# A Nanobody Against Glutathione S-Transferase GST-6.0

The target was GST-6.0, a glutathione S-transferase from Alphaproteobacteria. The site was a largely helical surface, formed mostly by the C-terminal part of the chain with a few residues from near the N-terminus.

Target sequence: MAQYTLYCAPNTYAMCAHAVLEEVGADYTIHWVELFTDTPDPAFLAASPHCRTPALLGPDGTVFETGAVALYIAERHPGAGLVIPPDAPRRGTFLQWIHYLASTLQPDVIIQYHPEFYHSGPELQDALKDASMQRLSRVFATLEAALSEGPFFFGANPTVPDFILGTQTLWDVIFPGGDISRYPNITRHREALCQRSSVVNMLAQHHAETALRSGSNA

Starting nanobody (VHH, 119 residues): EVQLVESGGGLVQPGGSLRLSCAASGFFFMLYNMSWVRQAPGKGLEWVATIDFLGKTKDYVDSVKGRFTISRDNAKKSLYLQMNSLRAEDTAVYYCAKPGLFGTEIDYRGQGTLVTVSS

Structure prediction before any mutation:
């Protein structure tokens, strides 16, 4: 029996948790779920009250929320070096970036992909996307400055906030004009993270699952 | 802005060879599976070949298996199609195609490059 079960859908925030499981070398299985269905898997619903991914079944029970799942895994595997410890000088900034990415960046990224979560009318959906893009421009300026010494938030090796950021930056649409090149430090961050075998292995599994779903729906 | 620029087409005799190239820009090329598709005169688009983002898994339509080889160079952001033992039925405009991230449907394609196989 695997140590963790990750409830996962391809091309979602679950990519962050998936990459972290790979990075720490965890014993895990993926439970692939279907989103936006009238008949959700009962185990998934029990682990994720809003049927969103990621959700994690671990030794202590279930955990949801991207940042919480990523941090929970990382703290159980300290040898992977993904955590700034509670007594370390930069612990406060470590928590700051985790929560900035989860609470400030993520809501505006969601609006870019799913404005229909907020309003049914197409004109108001476009207005929401426009407003969130203005906020995203300020958020990316903040992140660009934070990564000036790079490639990662805390130096040459990634920590939890790097996985939270890096899996979202795969989605070009979140950048103004779809153009990450305006943010050279964020670009360097994405390139460095995608060179890691953990991220490559995660991407390969998401490609494979997407291909299976396309064949099933054909 | 996503750009895909195909080159290497031309006139060739049956049994000949051509190598098509596609220069990609405006997206993170190494994340995407990439495809070649073609359109023969008066026909719809036909899928020809797909290569995965790592360059390891390659799939082909049956009519070109053993004759065509798809490849990629992620450092050069380039996709290639080596076409050997060309036949008249391979005559088409060939397009480099990019799906959505993890998707299978064409998101973008270039203007294409014409391959004509005739004596």
């Amino acid at each position: 029996m695997a140590q963790y079960t990750l409830y996962c859908a391809p091309n979602t925030y679950a990519m962050c948790a998936h990459a972290v499981l790979e990075e720490v070398g965890a014993d895990y299985t993926i439970h692939w779920v279907e989103l936006f269905t009238d008949t959700p898997d009962p185990a998934f619903l029990a682990a994720s009250p809003h049927c969103r991914t990621p959700a994690l079944l671990g030794p202590d029970g279930t955990v949801f929320e991207t940042g919480a799942v990523a941090l929970y895994i990382a703290e159980r595997h300290p040898g992977a070096g993904l955590v700034i410890p509670p007594d370390a000088p930069r612990r406060g900034t470590f928590l700051q970036w985790i929560h900035y990415l989860a609470s400030t960046l993520q809501p505006d990224v969601i609006i870019q992909y799913h404005p229909e979560f907020y309003h049914s009318g197409p004109e108001l959906q476009d207005a929401l996307k426009d407003a969130s893009m203005q906020r995203l421009s300020r958020v990316f300026a903040t992140l660009e400055a934070a990564l000036s010494e790079g490639p990662f938030f805390f130096g040459a090796n990634p920590t939890v906030p790097d996985f939270i950021l890096g899996t979202q930056t795969l989605w070009d649409v979140i950048f103004p004009g779809g153009d990450i090149s305006r943010y050279p430090n964020i670009t360097r961050h994405r390139e460095a993270l995608c060179q890691r075998s953990s991220v490559v292995n995660m991407l390969a599994q998401h490609h494979a699952e997407t291909a299976l779903r396309s064949g099933s729906n054909a | 802005e996503v750009q895909l620029v195909e080159s290497g087409g031309g006139l060739v005799q049956p049994g000949g060879s051509l190598r098509l190239s596609c220069a990609a820009s405006g997206f993170f090329f190494m994340l995407y599976n990439m495809s070649w598709v073609r359109q023969a005169p008066g026909k719809g688009l036909e899928w020809v070949a797909t290569i995965d983002f790592l360059g390891k898994t390659k799939d082909y339509v049956d009519s070109v298996k053993g004759r065509f080889t798809i490849s990629r160079d992620n450092a050069k952001k380039s996709l290639y199609l080596q076409m050997n033992s060309l036949r008249a039925e391979d005559t088409a405009v060939y397009y480099c195609a990019k799906p959505g991230l993890f998707g299978t449907e064409i998101d973008y394609r270039g203007q294409g490059t014409l391959v004509t196989v005739s004596s």

Every structure and effect described here was computed by a predictive model rather than measured. Residues are numbered sequentially along each chain, without an antibody numbering scheme. Each step made one edit to the binder and was compared with the parent sequence, meaning the best design up to that point.

## The CDR1 and CDR3 contacts

The first step was L31E, in CDR1. The leucine lay against target L170, and its backbone formed a hydrogen bond to target H207. Applied to this binder, the edit was predicted to be highly detrimental to binding. The variant could not be placed on the target with confidence, probably because glutamate brought a charge onto a nonpolar surface that could not compensate for the loss of surrounding water.

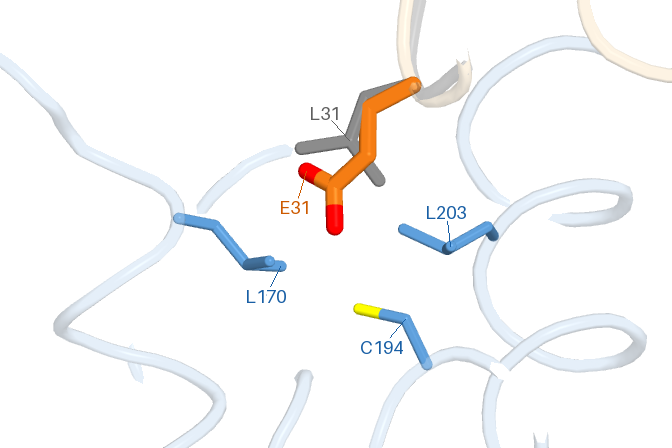
L31E is laid onto the parent's pose beside target L170, C194 and L203, with the old side chain gray, the new one orange and target residues blue. Dashes in these pictures mark polar contacts in a single prediction; the text counts only contacts that most of the models share.

T104S shortened a CDR3 threonine that both hydrogen-bonded to target S214 and rested against it. Predicted binding held steady versus the parent sequence, which was retained. The serine only grazed S214, suggesting that the fuller contact was dispensable in this background.

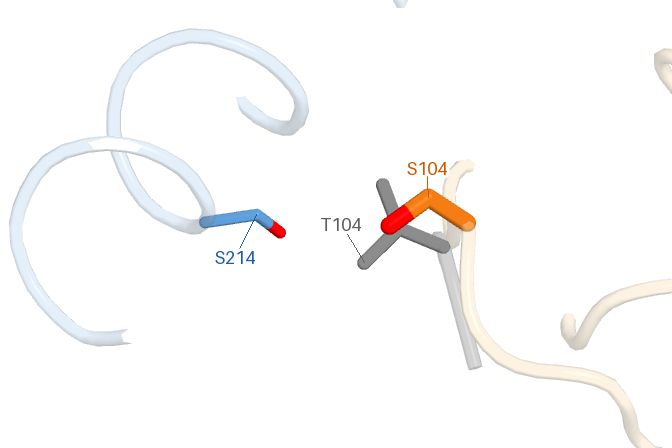
T104S is shown with target S214.

G103N added a side chain to a CDR3 glycine that made glancing contact with target T210. Given this edit, the binder was expected to bind better, and the variant became the parent sequence. The asparagine touched T210 just as lightly, so its contacts did not explain the gain. It may have restrained the loop, since asparagine is less flexible than glycine yet tolerates some of the same backbone angles.

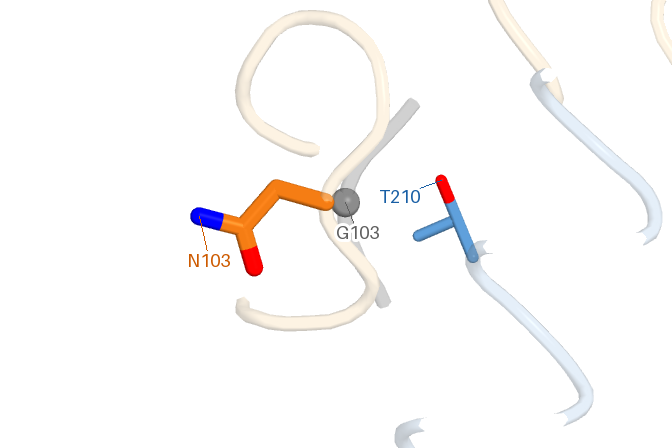
G103N is shown with target T210.

## CDR3 and the surface around target L170

F102L replaced a CDR3 phenylalanine nestled among target N11, M15, L203, H206 and H207. The edit was predicted to harm binding severely. No reliable bound arrangement emerged. Leucine is also hydrophobic, so the loss probably reflected size and shape: a shorter, branched side chain may not have spanned a pocket assembled from both ends of the target chain.

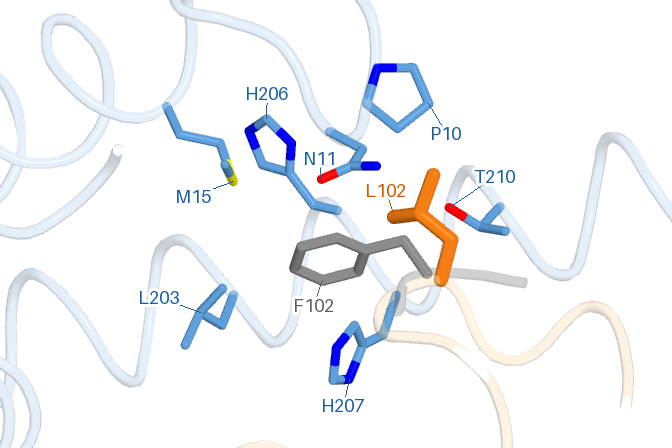
F102L is shown among target N11, M15, L203, H206 and H207.

T104D put an acid in place of the threonine that packed and hydrogen-bonded against target S214. Computed binding deteriorated sharply versus the parent sequence. Aspartate kept the hydrogen bond but lost the packing, and binder L31 lost a contact it had made with target L203 in the parent. Preserving the bond was apparently not enough, and the new charge may have shifted how the binder sat.

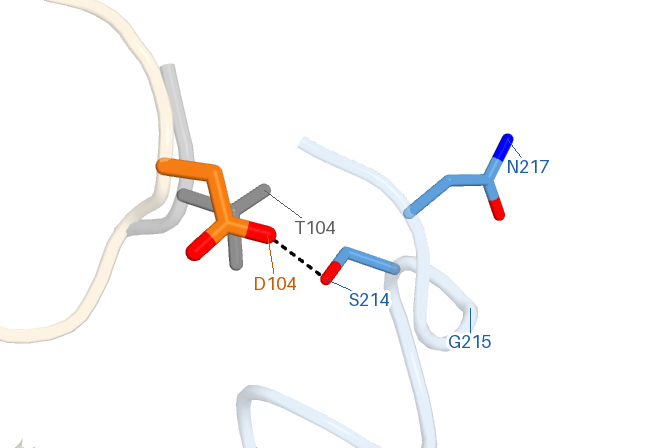
T104D is shown near target S214, G215 and N217.

L101F enlarged a CDR3 leucine that leaned on target L170 and formed a backbone hydrogen bond to target N11. With this edit, the binder was expected to bind far worse. Its position on the target became uncertain. A rigid ring may have been too bulky here, displacing the backbone and the neighboring binder F102.

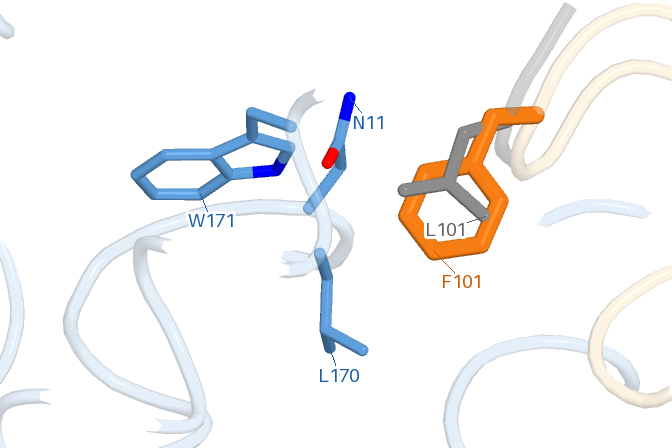
L101F is shown with target N11, L170 and W171.

L31D returned to the CDR1 leucine, which now touched target L170 and L203 while keeping its backbone bond to target H207. The edit was predicted to be strongly detrimental to binding. As with glutamate, no convincing complex resulted. Two acids of different lengths had fared alike, consistent with a patch poorly suited to negative charge.

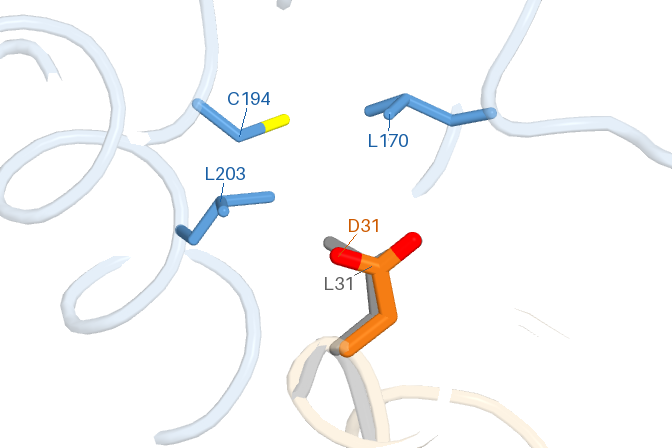
L31D is laid onto the parent's pose beside target L170, C194 and L203.

F102Y added a hydroxyl to the ring surrounded by target N11, M15, L203, H206 and H207. Modelled binding fell far below that of the parent sequence. The variant had no dependable placement, perhaps because the hydroxyl found neither room nor a hydrogen-bond partner. Together with F102L, this suggested a pocket closely matched to phenylalanine.

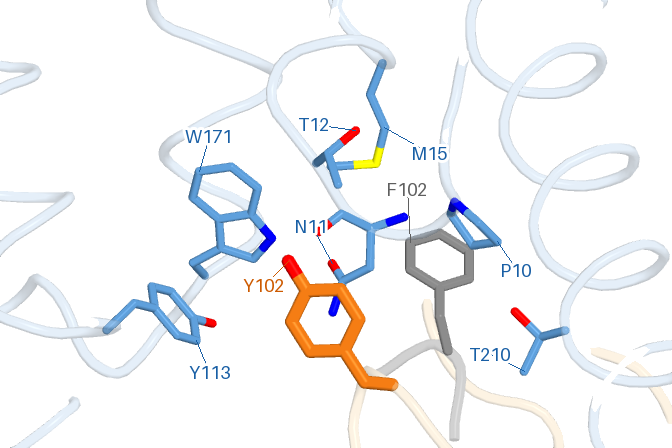
F102Y is laid onto the parent's pose near target N11, M15, Y113, W171 and T210.

## The flanks of the site

N33Y introduced a large aromatic residue in CDR1, where asparagine had only brushed target H207. Given this edit, the binder was expected to bind much more weakly. The complex could not be modelled confidently. A light contact need not imply spare room, and tyrosine may have crowded either the target or the binder's own loops.

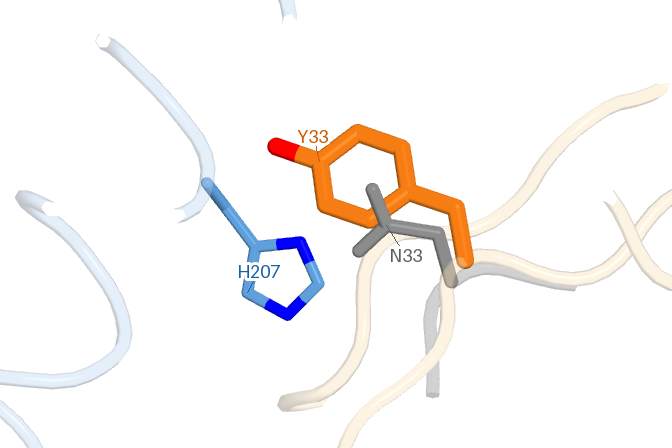
N33Y is shown with target H207.

N103F exchanged the CDR3 asparagine, which skimmed target T210, for phenylalanine. The edit was predicted to be very damaging to binding. It left no well-defined binding mode. If position 103 mainly shaped the loop, a bulky hydrophobic ring could have favored a conformation that fitted the target poorly.

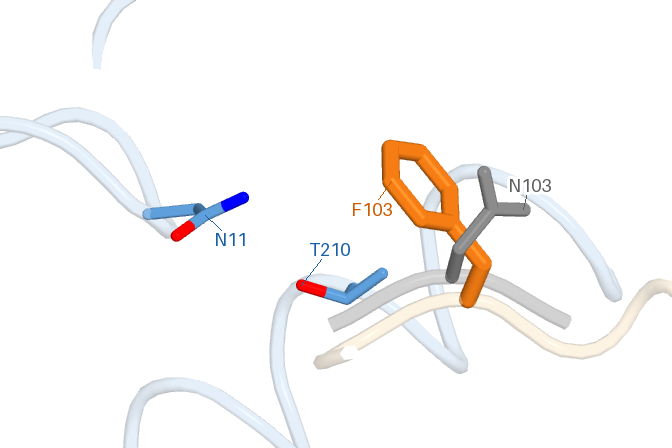
N103F is shown with target N11 and T210.

F28T removed a CDR1 ring that lay across target R190, E191 and C194. Predicted binding dropped steeply relative to the parent sequence. The variant could not be positioned reliably. Arginine and glutamate have nonpolar stems beneath their charged tips, and threonine was probably too small to cover these and the cysteine as phenylalanine had.

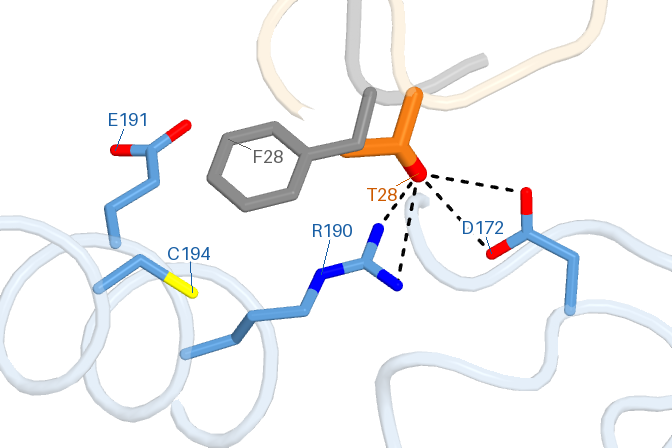
F28T is shown with target D172, R190, E191 and C194.

G100K placed lysine at a CDR3 glycine that had no consistent contact with the target. With this edit, the binder was expected to bind better, and it was carried forward alongside G103N. The lysine had no consistent target partner either, leaving the gain unexplained by contacts. One possibility was that replacing another glycine reduced the flexibility of CDR3.

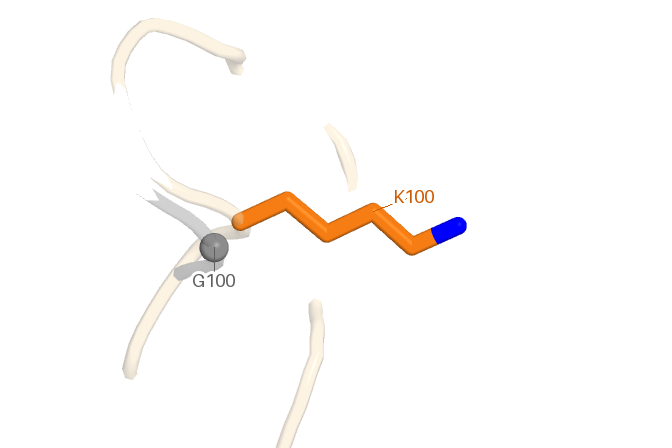
G100K is shown with no target residue close enough to be drawn.

G26I replaced a CDR1 glycine that likewise made no lasting contact with the target. The edit was predicted to be neutral for binding and was not kept. Isoleucine did reach target D179, but a nonpolar side chain against an acidic residue at the periphery probably offered little.

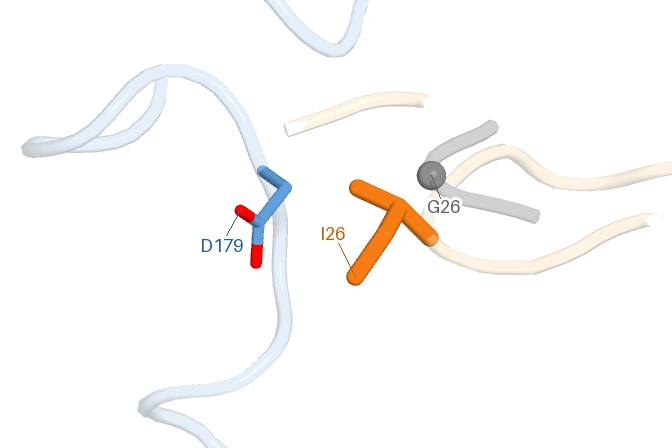
G26I is shown with target D179.

T104S was then applied to the parent sequence carrying G100K and G103N, in which the threonine still hydrogen-bonded to target S214. This time, computed binding deteriorated. Serine again made only faint contact with S214. Because the same edit had been neutral earlier, the altered loop may have depended more on threonine's branched side chain to orient its hydroxyl. An edit's effect could evidently change with its neighbors.

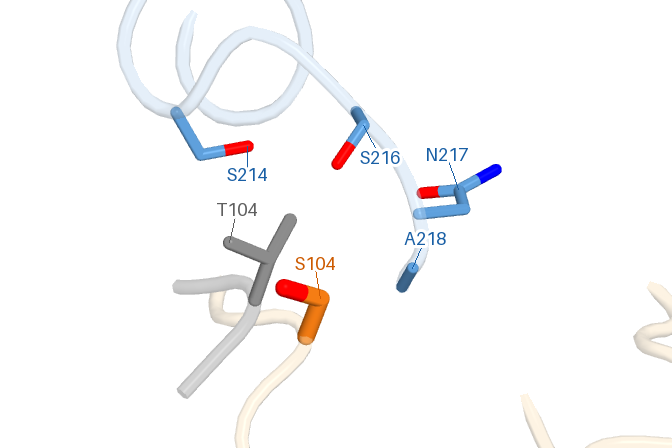
T104S is shown near target S214, S216, N217 and A218.

## The helical face around target L203

L31M offered a nonpolar replacement for the leucine that contacted target L170 and L203 and bonded through its backbone to target H207. Given this edit, the binder was expected to bind far worse. Methionine retained all of those interactions, so the contacts did not account for the loss. Its flexible, unbranched chain may have fitted less snugly. Taken with the two acids, it suggested that leucine's shape mattered as well as its hydrophobicity.

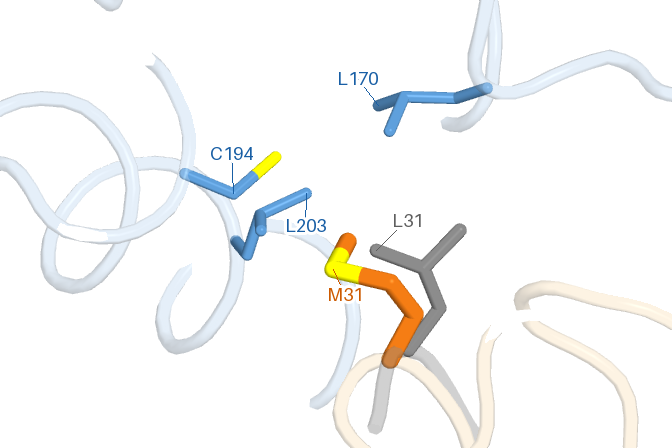
L31M is shown with target L170, C194 and L203.

F53V shrank a CDR2 phenylalanine that covered target V200, L203, A204 and H207. The edit was predicted to be highly unfavorable for binding. No trustworthy bound structure was obtained. Those target residues lined one side of a helix over about two turns, a stretch that valine was probably too short to bridge.

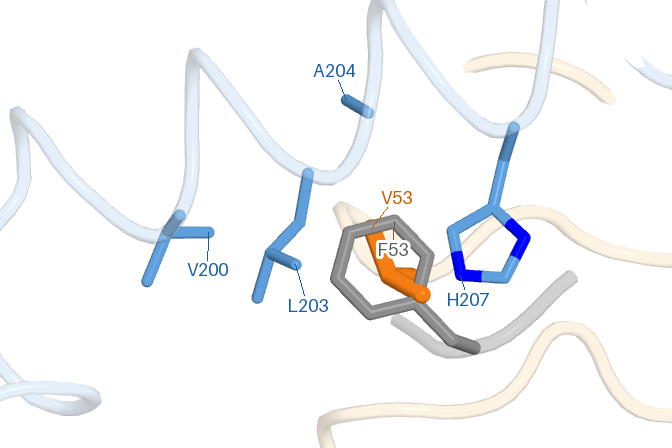
F53V is shown with target V200, L203, A204 and H207.

N103H substituted histidine for the CDR3 asparagine that lightly touched target T210. Modelled binding declined versus the parent sequence. Histidine remained at the fringe of T210, while binder F102 gained packing against that residue, so the contacts offered no clear cause. The loop may have preferred a compact polar residue, which would also fit the larger loss with phenylalanine.

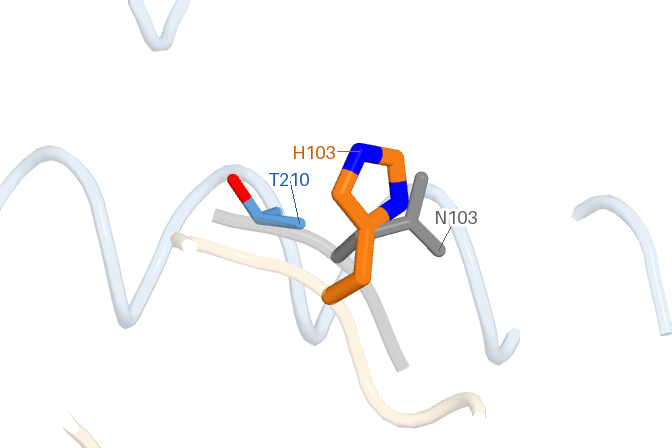
N103H is shown with target T210.

M30F put an aromatic ring in place of a CDR1 methionine that rested on target C194. With this edit, the binder was expected to bind better, and the variant became the parent sequence. Phenylalanine kept the C194 contact and also reached target L203. It probably extended the hydrophobic cluster that binder L31, F53 and F102 already formed around that leucine.

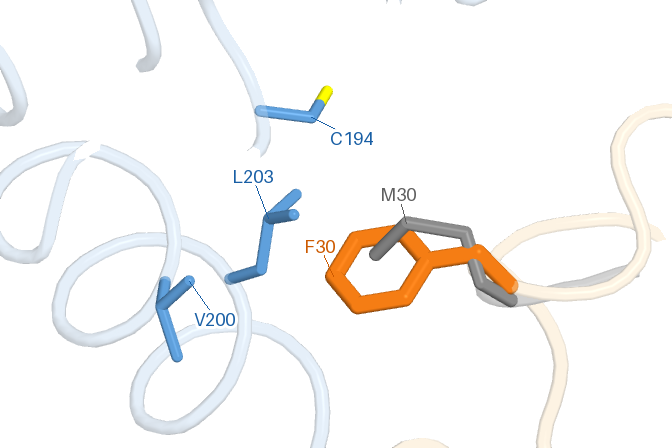
M30F is shown with target C194, V200 and L203.

## The interface as a whole

The best design combined M30F, G100K and G103N. It was predicted to bind far better than the starting nanobody, with moderate confidence in the modelled interface.

Final sequence: EVQLVESGGGLVQPGGSLRLSCAASGFFFFLYNMSWVRQAPGKGLEWVATIDFLGKTKDYVDSVKGRFTISRDNAKKSLYLQMNSLRAEDTAVYYCAKPKLFNTEIDYRGQGTLVTVSS

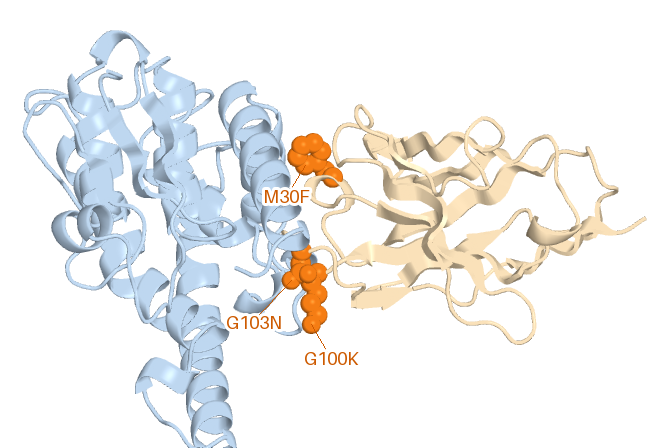
The final complex is shown with the target pale blue, the binder pale orange and the side chains changed by M30F, G100K and G103N as orange spheres.

The predictions favored a closely fitted hydrophobic surface centered on target L203 and H207. On the binder, this meant phenylalanine at 53 along the helix, phenylalanine at 102 in the pocket containing target N11 and M15, and leucine at 31 against target L170, with its backbone bonded to target H207. Phenylalanines at 28 and 30 covered the adjoining surface around target C194. Binder L54 also touched target V200 but was never varied.

In the rest of CDR3, the predictions preferred leucine to phenylalanine at 101, threonine at 104 beside target S214, and lysine and asparagine over the glycines at 100 and 103, possibly for loop shape. They disfavored acids at 31 and 104, smaller side chains at 28, 53 and 102, and rings at 33 and 103. Even the conservative edits L31M and F102Y carried large predicted losses, so this target appeared to want side chains of a particular shape as well as a suitable chemistry.